# Shaping a nanobody against UPF0102 protein DEP77_04100

A tryptophan stands out from a beta strand of UPF0102 protein DEP77_04100, a Bacteroidota protein, offering a broad aromatic face between acidic neighbours. Here a nanobody aimed at that site is mutated step by step. All structures and binding effects described are computed, not measured.

Target sequence: MSKSNSKSETGKFGEDEAALFLVNKGYEILHRNWRCGKDELDIVALHDEILVVVEVKTRTGTAFGMPWESVDDRKQQAIERAALTYLEAFAIDRDLRFDIVSIIVSPDKDVWIDHIENAFVP

Starting nanobody: QVQLQESGGGLVQPGGSLTLSCAASGYTSSIDESGWFRQAPGKENEGVAAISVATGSTTYADSVKGRFTISRDNAKDTVYLRMNSLKPEDTAIYYCASRVKRRSGRVGTIYWGQGTQVTVSS

Structure prediction before any mutation:
Amino acid sequence: MSKSNSKSETGKFGEDEAALFLVNKGYEILHRNWRCGKDELDIVALHDEILVVVEVKTRTGTAFGMPWESVDDRKQQAIERAALTYLEAFAIDRDLRFDIVSIIVSPDKDVWIDHIENAFVP
Amino acid sequence: QVQLQESGGGLVQPGGSLTLSCAASGYTSSIDESGWFRQAPGKENEGVAAISVATGSTTYADSVKGRFTISRDNAKDTVYLRMNSLKPEDTAIYYCASRVKRRSGRVGTIYWGQGTQVTVSS
């Protein structure tokens, strides 16, 4: 598995924007791009005593005309497995929550952020 | 900062009509665009209609063109979705959404209402 480019420039931009957004909402970022085998957790954060695993989705377009983001069942299961491994690796005894942060970059360079809390449950 | 409250949902016969309302409160002067989304049981959400605050320009999903009309009362910060010729496949939870852009920045946030149920049943 060669790592010639694990993230595009757009993906990196989106993850940076999501992290800043979350920090401004009072989240404490613990890790970014934490790897567990083939799987990756985009952002792991603490908020209100809850460990929040955040999947970041970045796309271009308009906010309206596009549905809010979701994560398919296979991807959900991968994130859940990685999150449980994360809890174990760091001996964390806290509730889990899974969020999506959608970053939408419009053609005029405006950025729209949609934070979907509890986007899925294990 | 912006709160959205939908109303006007309910049970209606095929071919009937309903008008949904979405009242915005809080920091409403920064609302840039508003729209309606819907989610049917077991399906992904879809965009239904959107309206620009500045221009009044509207867009519609193909499935509702000619049957649904979005409009906005700027004085009341209220967006309406008039739904005519309703079909069983229009059954869904309807969500109002508004995007808000900070005056000095190019980063904005999308706010969602709680949803209102529309059921079209014979």

Numbering runs sequentially along each chain, not by an antibody scheme. Mutations are always in the nanobody, and each mutant is compared with the template, the best design so far.

At the start, nanobody CDR3 pairs with the target strand at V111 and I113. Framework residues Q39, N45 and Y95 surround target W68, while E33, F37 and A50 meet target F64. Both chains have a W112: the nanobody's touches target W68 and hydrogen-bonds to target D114.

## 1. Positions 32 and 34

D32->G/S34->Y is predicted to be severely damaging. In the template, CDR1's D32 rests against target W112 and S34 grazes target F64. The mutant cannot be placed reliably, so crowding by tyrosine is only a possible explanation.

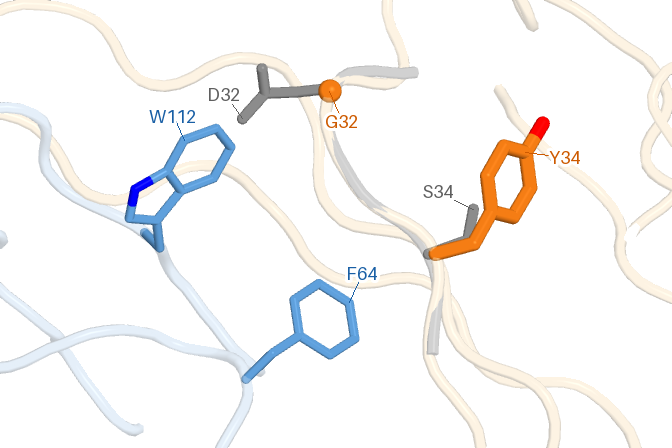
D32->G/S34->Y laid onto the template's pose near target F64 and W112, with old side chains gray, new ones orange and target residues blue. In every panel, a dashed line is a polar contact in that particular model; some don't hold up in repeat predictions, and the text doesn't count them.

## 2. Positions 32, 35 and 50

The calculation strongly disfavors D32->Y/G35->Y/A50->W, and no dependable complex emerges. G35 and A50 are small residues beside target F64, so large rings there may occupy the space it needs.

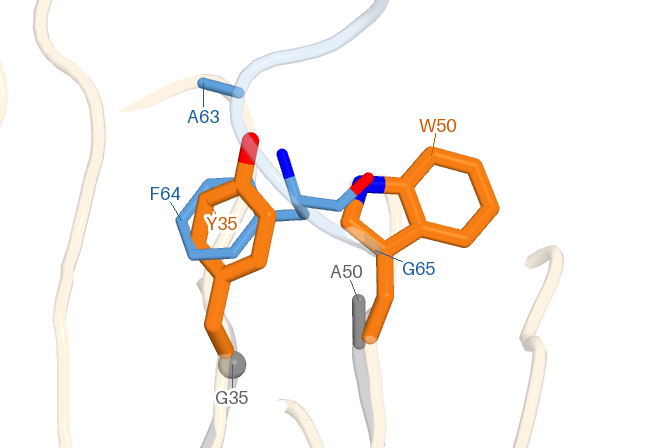
G35->Y/A50->W laid onto the template's pose beside target A63, F64 and G65.

## 3. Positions 32, 54, 99 and 106

D32->N/A54->G/R99->F/R106->N is predicted to be advantageous and becomes the template. R99 touched target F64 and W112; F99 meets target A63 and W112, plausibly a better match of nonpolar surfaces. N106 gives up the salt bridge to target D110, keeps backbone pairing with V111, and shifts a hydrogen bond from the backbone of D108 to that of K109.

N32 lets go of target W112, and position 54 stays off the interface. Nanobody T59 gains contact with target F64 as E33 and A97 lose it.

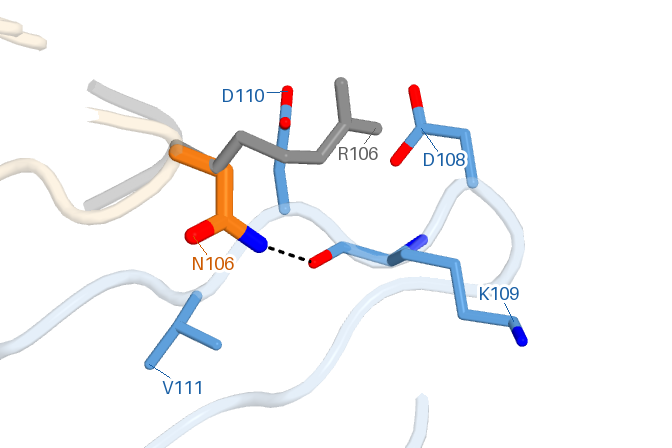
R106->N beside target D108, K109, D110 and V111.

## 4. Positions 50, 99, 101 and 108

A50->P/F99->I/K101->N/G108->V is heavily disfavored by the calculation, leaving the binding mode unresolved. It removes the F99 ring and K101's salt bridge to target D110, and alters G108, whose backbone pairs with target V111 and I113. Proline could also distort the nanobody strand facing target F64.

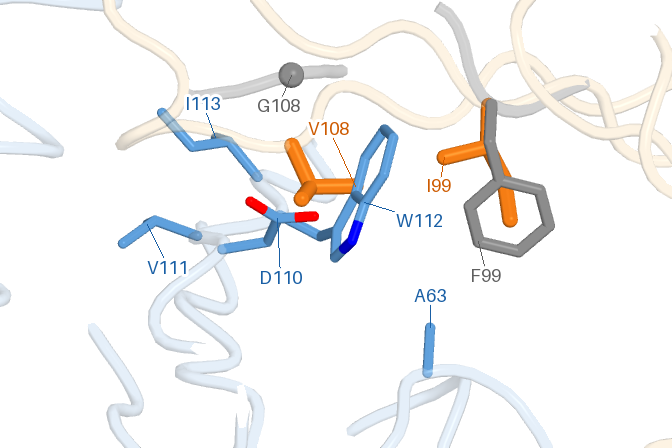
G108->V/F99->I laid onto the template's pose near target A63, D110, V111, W112 and I113.

## 5. Positions 102, 107 and 109

The calculation favors R102->L/V107->T/T109->A, and all three mutations carry forward. R102 had no lasting partner, whereas L102 lies against F21 on a target helix, a likely hydrophobic gain. A109 still touches F21, while T107 keeps target I113 but releases V111.

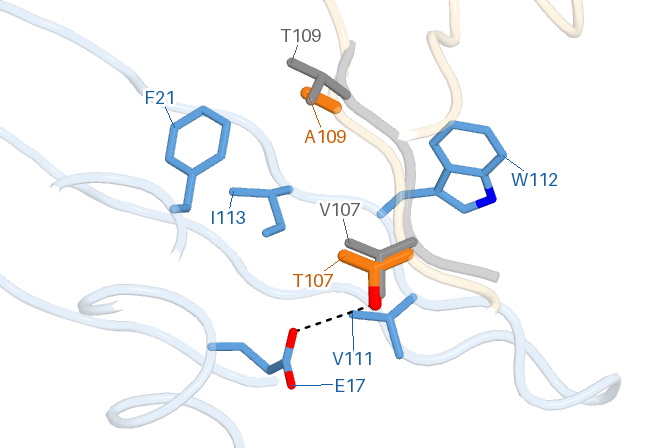
V107->T/T109->A near target E17, F21, V111, W112 and I113.

## 6. Positions 99, 108 and 110

For F99->L/G108->M/I110->L, the predicted damage is large, with no trustworthy placement. F99 and I110 both touch target W112 in the template, and positions 108 and 110 bond to the target backbone. Greasy replacements alone do not preserve this arrangement, suggesting that shape matters.

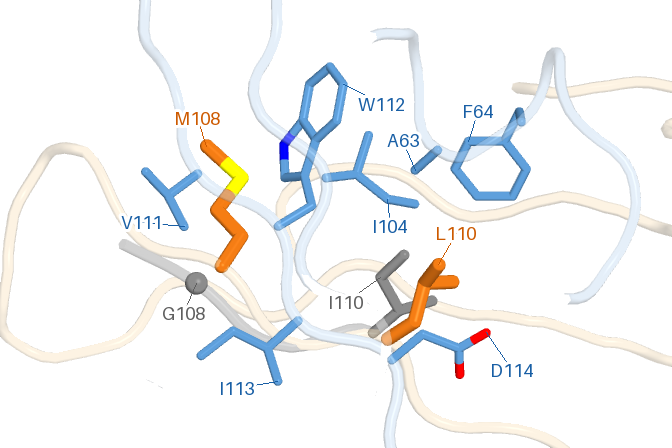
I110->L/G108->M near target F64, V111, W112, I113 and D114.

## 7. Positions 106, 108 and 109

N106->R/G108->A/A109->T is predicted to be very damaging, and the complex becomes uncertain. Arginine and threonine both occur in the starting design, which casts suspicion on A108, in the segment paired with the target strand, or on the combination.

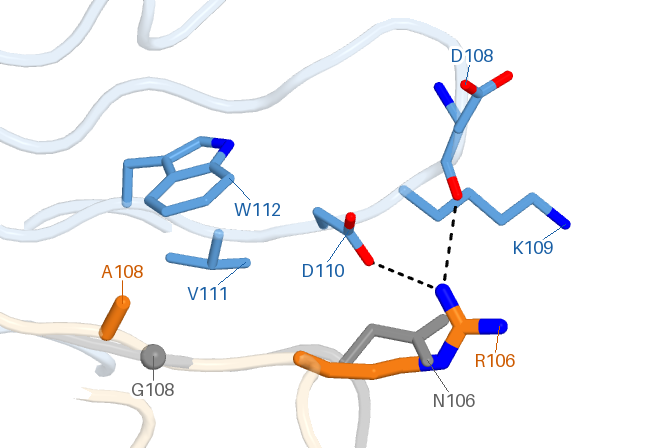
N106->R/G108->A beside target D108 through W112.

## 8. Positions 50 and 106

A50->I/N106->R is favored by the calculation and supplies the next template. I50 keeps alanine's contact with target F64 and offers more nonpolar surface. R106 trades asparagine's contact with target D110 for one with K109, hydrogen-bonds to the D108 backbone and still pairs with V111. Arginine alone is therefore unlikely to explain mutant 7.

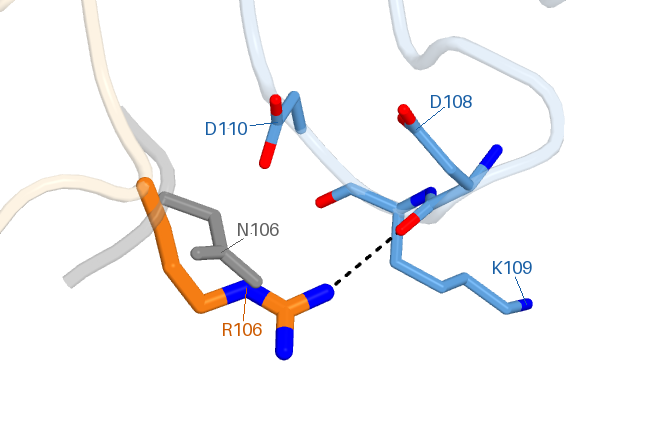
N106->R beside target D108, K109 and D110.

## 9. Positions 50, 107 and 108

I50->L/T107->N/G108->A is predicted to be damaging. L50 still meets target F64, and A108 preserves the strand pairing. N107 leaves target I113, touching V111 and hydrogen-bonding to E17 instead. The cost may lie with nanobody K101, which loses both its salt bridge to target D110 and its contact with target W112.

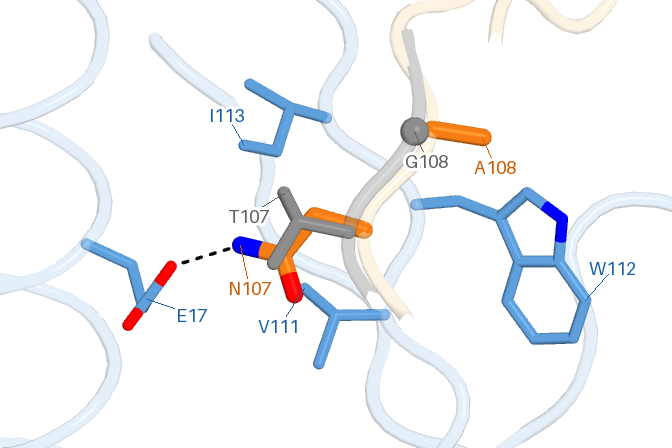
G108->A/T107->N near target E17, V111, W112 and I113.

## 10. Positions 59 and 110

The calculation weighs heavily against T59->M/I110->W and finds no convincing arrangement. T59 borders target F64, while I110 touches target W112 and pairs with I113. Either larger side chain could overfill its space.

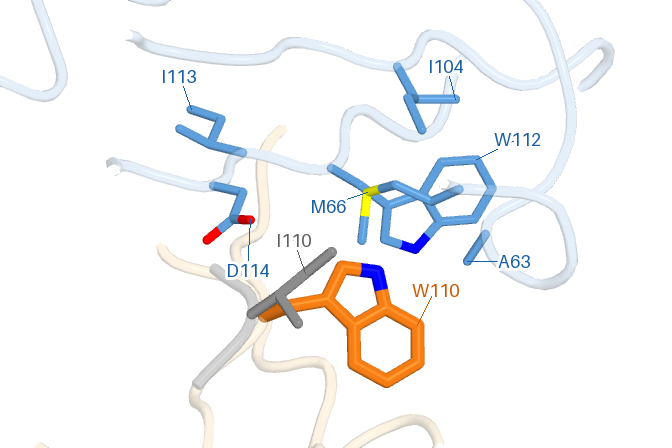
I110->W near target M66, W112, I113 and D114.

## 11. Positions 59 and 106

T59->A/R106->Q is sharply disfavored by the calculation. A59 only brushes target F64. Q106 loses arginine's contacts with target D108 and K109, and its pairing with V111 fades to a faint touch. Nanobody F37 also leaves target A63, and G47 loses a backbone bond to target F64, so both patches appear to loosen.

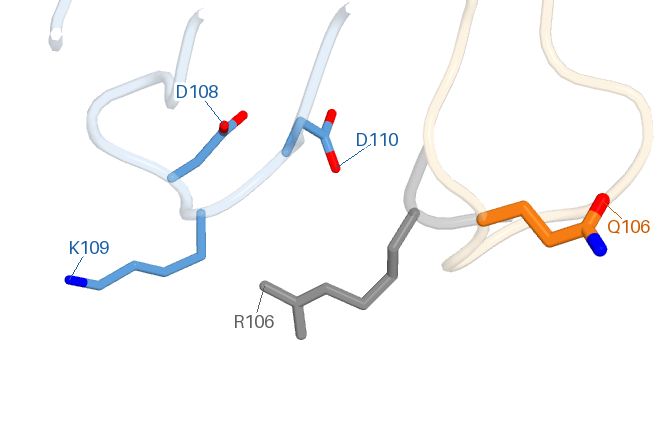
R106->Q beside target D108, K109 and D110.

## 12. Positions 99, 105 and 108

The predicted effect of F99->L/G105->P/G108->K is damaging. Leucine scarcely reaches target W112 and loses A63, both of which phenylalanine touched. K108 keeps the backbone pairing and gains contact with target W112, showing that a long side chain can fit. Position 105 stays unengaged, and nanobody K101 again loses target D110 and W112.

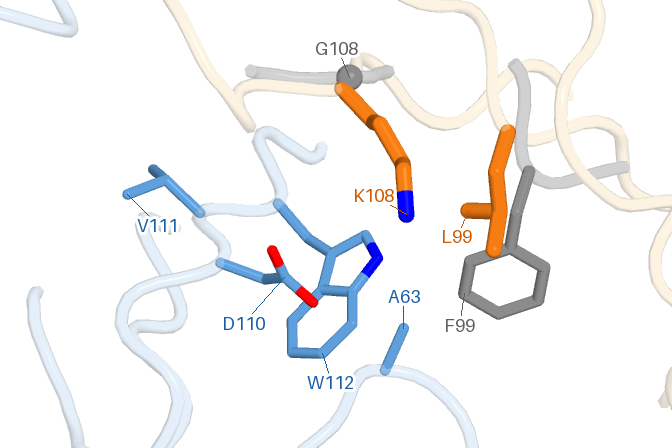
G108->K/F99->L near target A63, D110, V111 and W112.

## 13. Positions 102, 105 and 108

L102->T/G105->L/G108->D is predicted to be highly damaging, with no reliable binding mode. Threonine offers target F21 less nonpolar surface than leucine, and aspartate at 108 would bring negative charge near target W112 and acidic D110. Both are plausible liabilities.

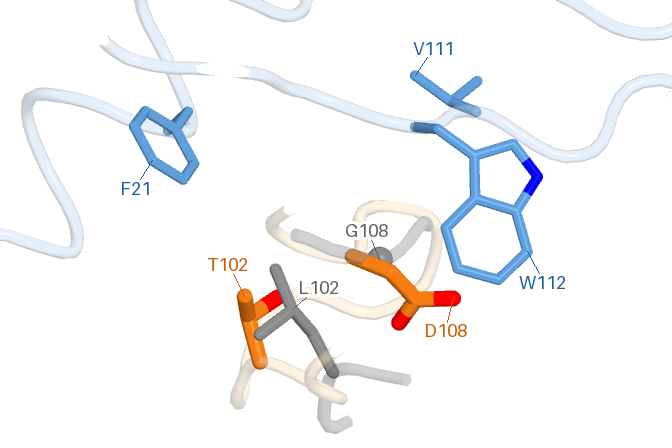
G108->D/L102->T near target F21, V111 and W112.

## 14. Positions 107, 108 and 109

T107->V/G108->A/A109->T fares far worse than the template in the calculation, and its placement is uncertain. These residues face target I113, V111 and F21 in the template. As in mutant 7, A108 accompanies T109. Each appears separately in a well-defined complex, so the pair may be at fault, though the contacts do not explain why.

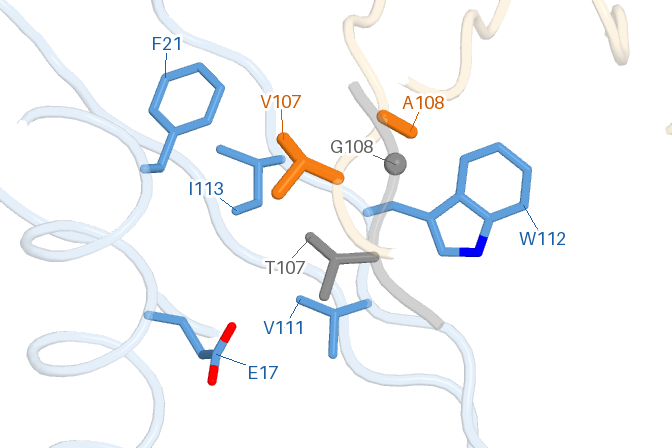
G108->A/T107->V near target E17, F21, V111, W112 and I113.

## 15. Positions 101, 104 and 108

K101->R/S104->P/G108->F is predicted to be advantageous and becomes the template. F108 retains glycine's backbone bonds to target V111 and I113 and adds a ring against target W112. R101 gives up lysine's contacts with target D110 and W112, and position 104 remains without a partner. Nanobody I110 gains target M66, while F37 loses A63.

Mutants 9 and 12 also lost K101's contacts. Here the new ring may compensate, along with the salt bridge that R106 now makes to target D110.

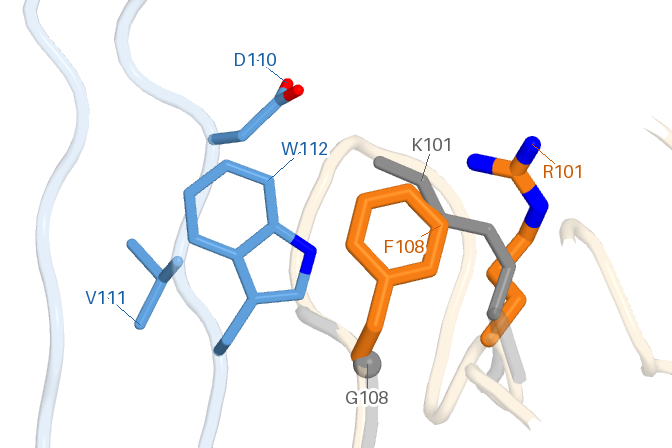
G108->F/K101->R beside target D110, V111 and W112.

## 16. Positions 99, 106 and 108

The calculation strongly disfavors F99->R/R106->N/F108->A, which yields no credible complex. It strips both phenylalanines from target W112 and removes R106's salt bridge to target D110. R99 and N106 each served in earlier templates, so the combined loss probably matters.

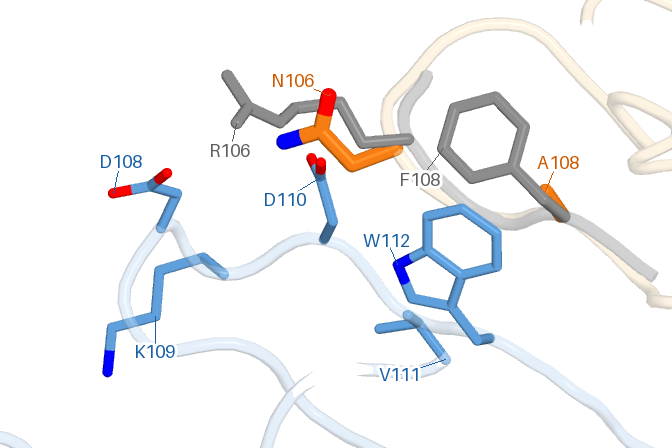
R106->N/F108->A beside target D108 through W112.

## The resulting design

Mutant 15 is the best overall, predicted to be far better than the start, with a confidently modelled interface that also includes a salt bridge from nanobody R103 to target E17.

Final nanobody: QVQLQESGGGLVQPGGSLTLSCAASGYTSSINESGWFRQAPGKENEGVAIISVGTGSTTYADSVKGRFTISRDNAKDTVYLRMNSLKPEDTAIYYCASFVRLRPGRTFAIYWGQGTQVTVSS

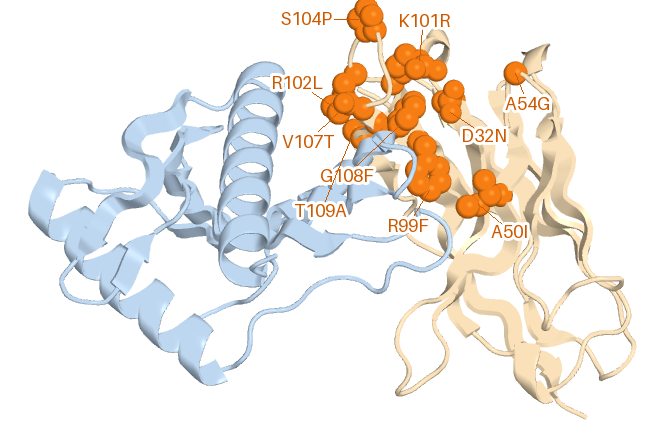
The final complex, target pale blue and nanobody pale orange, with side chains that differ from the start as orange spheres.

## What this target wants

The predictions favor a CDR3 whose backbone at 106, 108 and 110 pairs with target V111 and I113. Around target W112, they favor phenylalanine at nanobody 99 and 108 and isoleucine at 110. Leucine at 102 suits target F21, while arginines at 103 and 106 complement target E17 and D110.

Target F64 is best served by medium-sized side chains, nanobody I50 and T59, with a backbone bond from G47. Target W68 sits against framework Q39, N45, Y95 and W112, none of which was varied.

The calculations discourage large aromatics at nanobody 34, 35, 50 and 110, aliphatic replacements for F99, aspartate at 108, A108 together with T109, and trimming T59 and R106 together. Because every mutant combines several mutations, these preferences are inferred from combinations and may depend on their neighbours.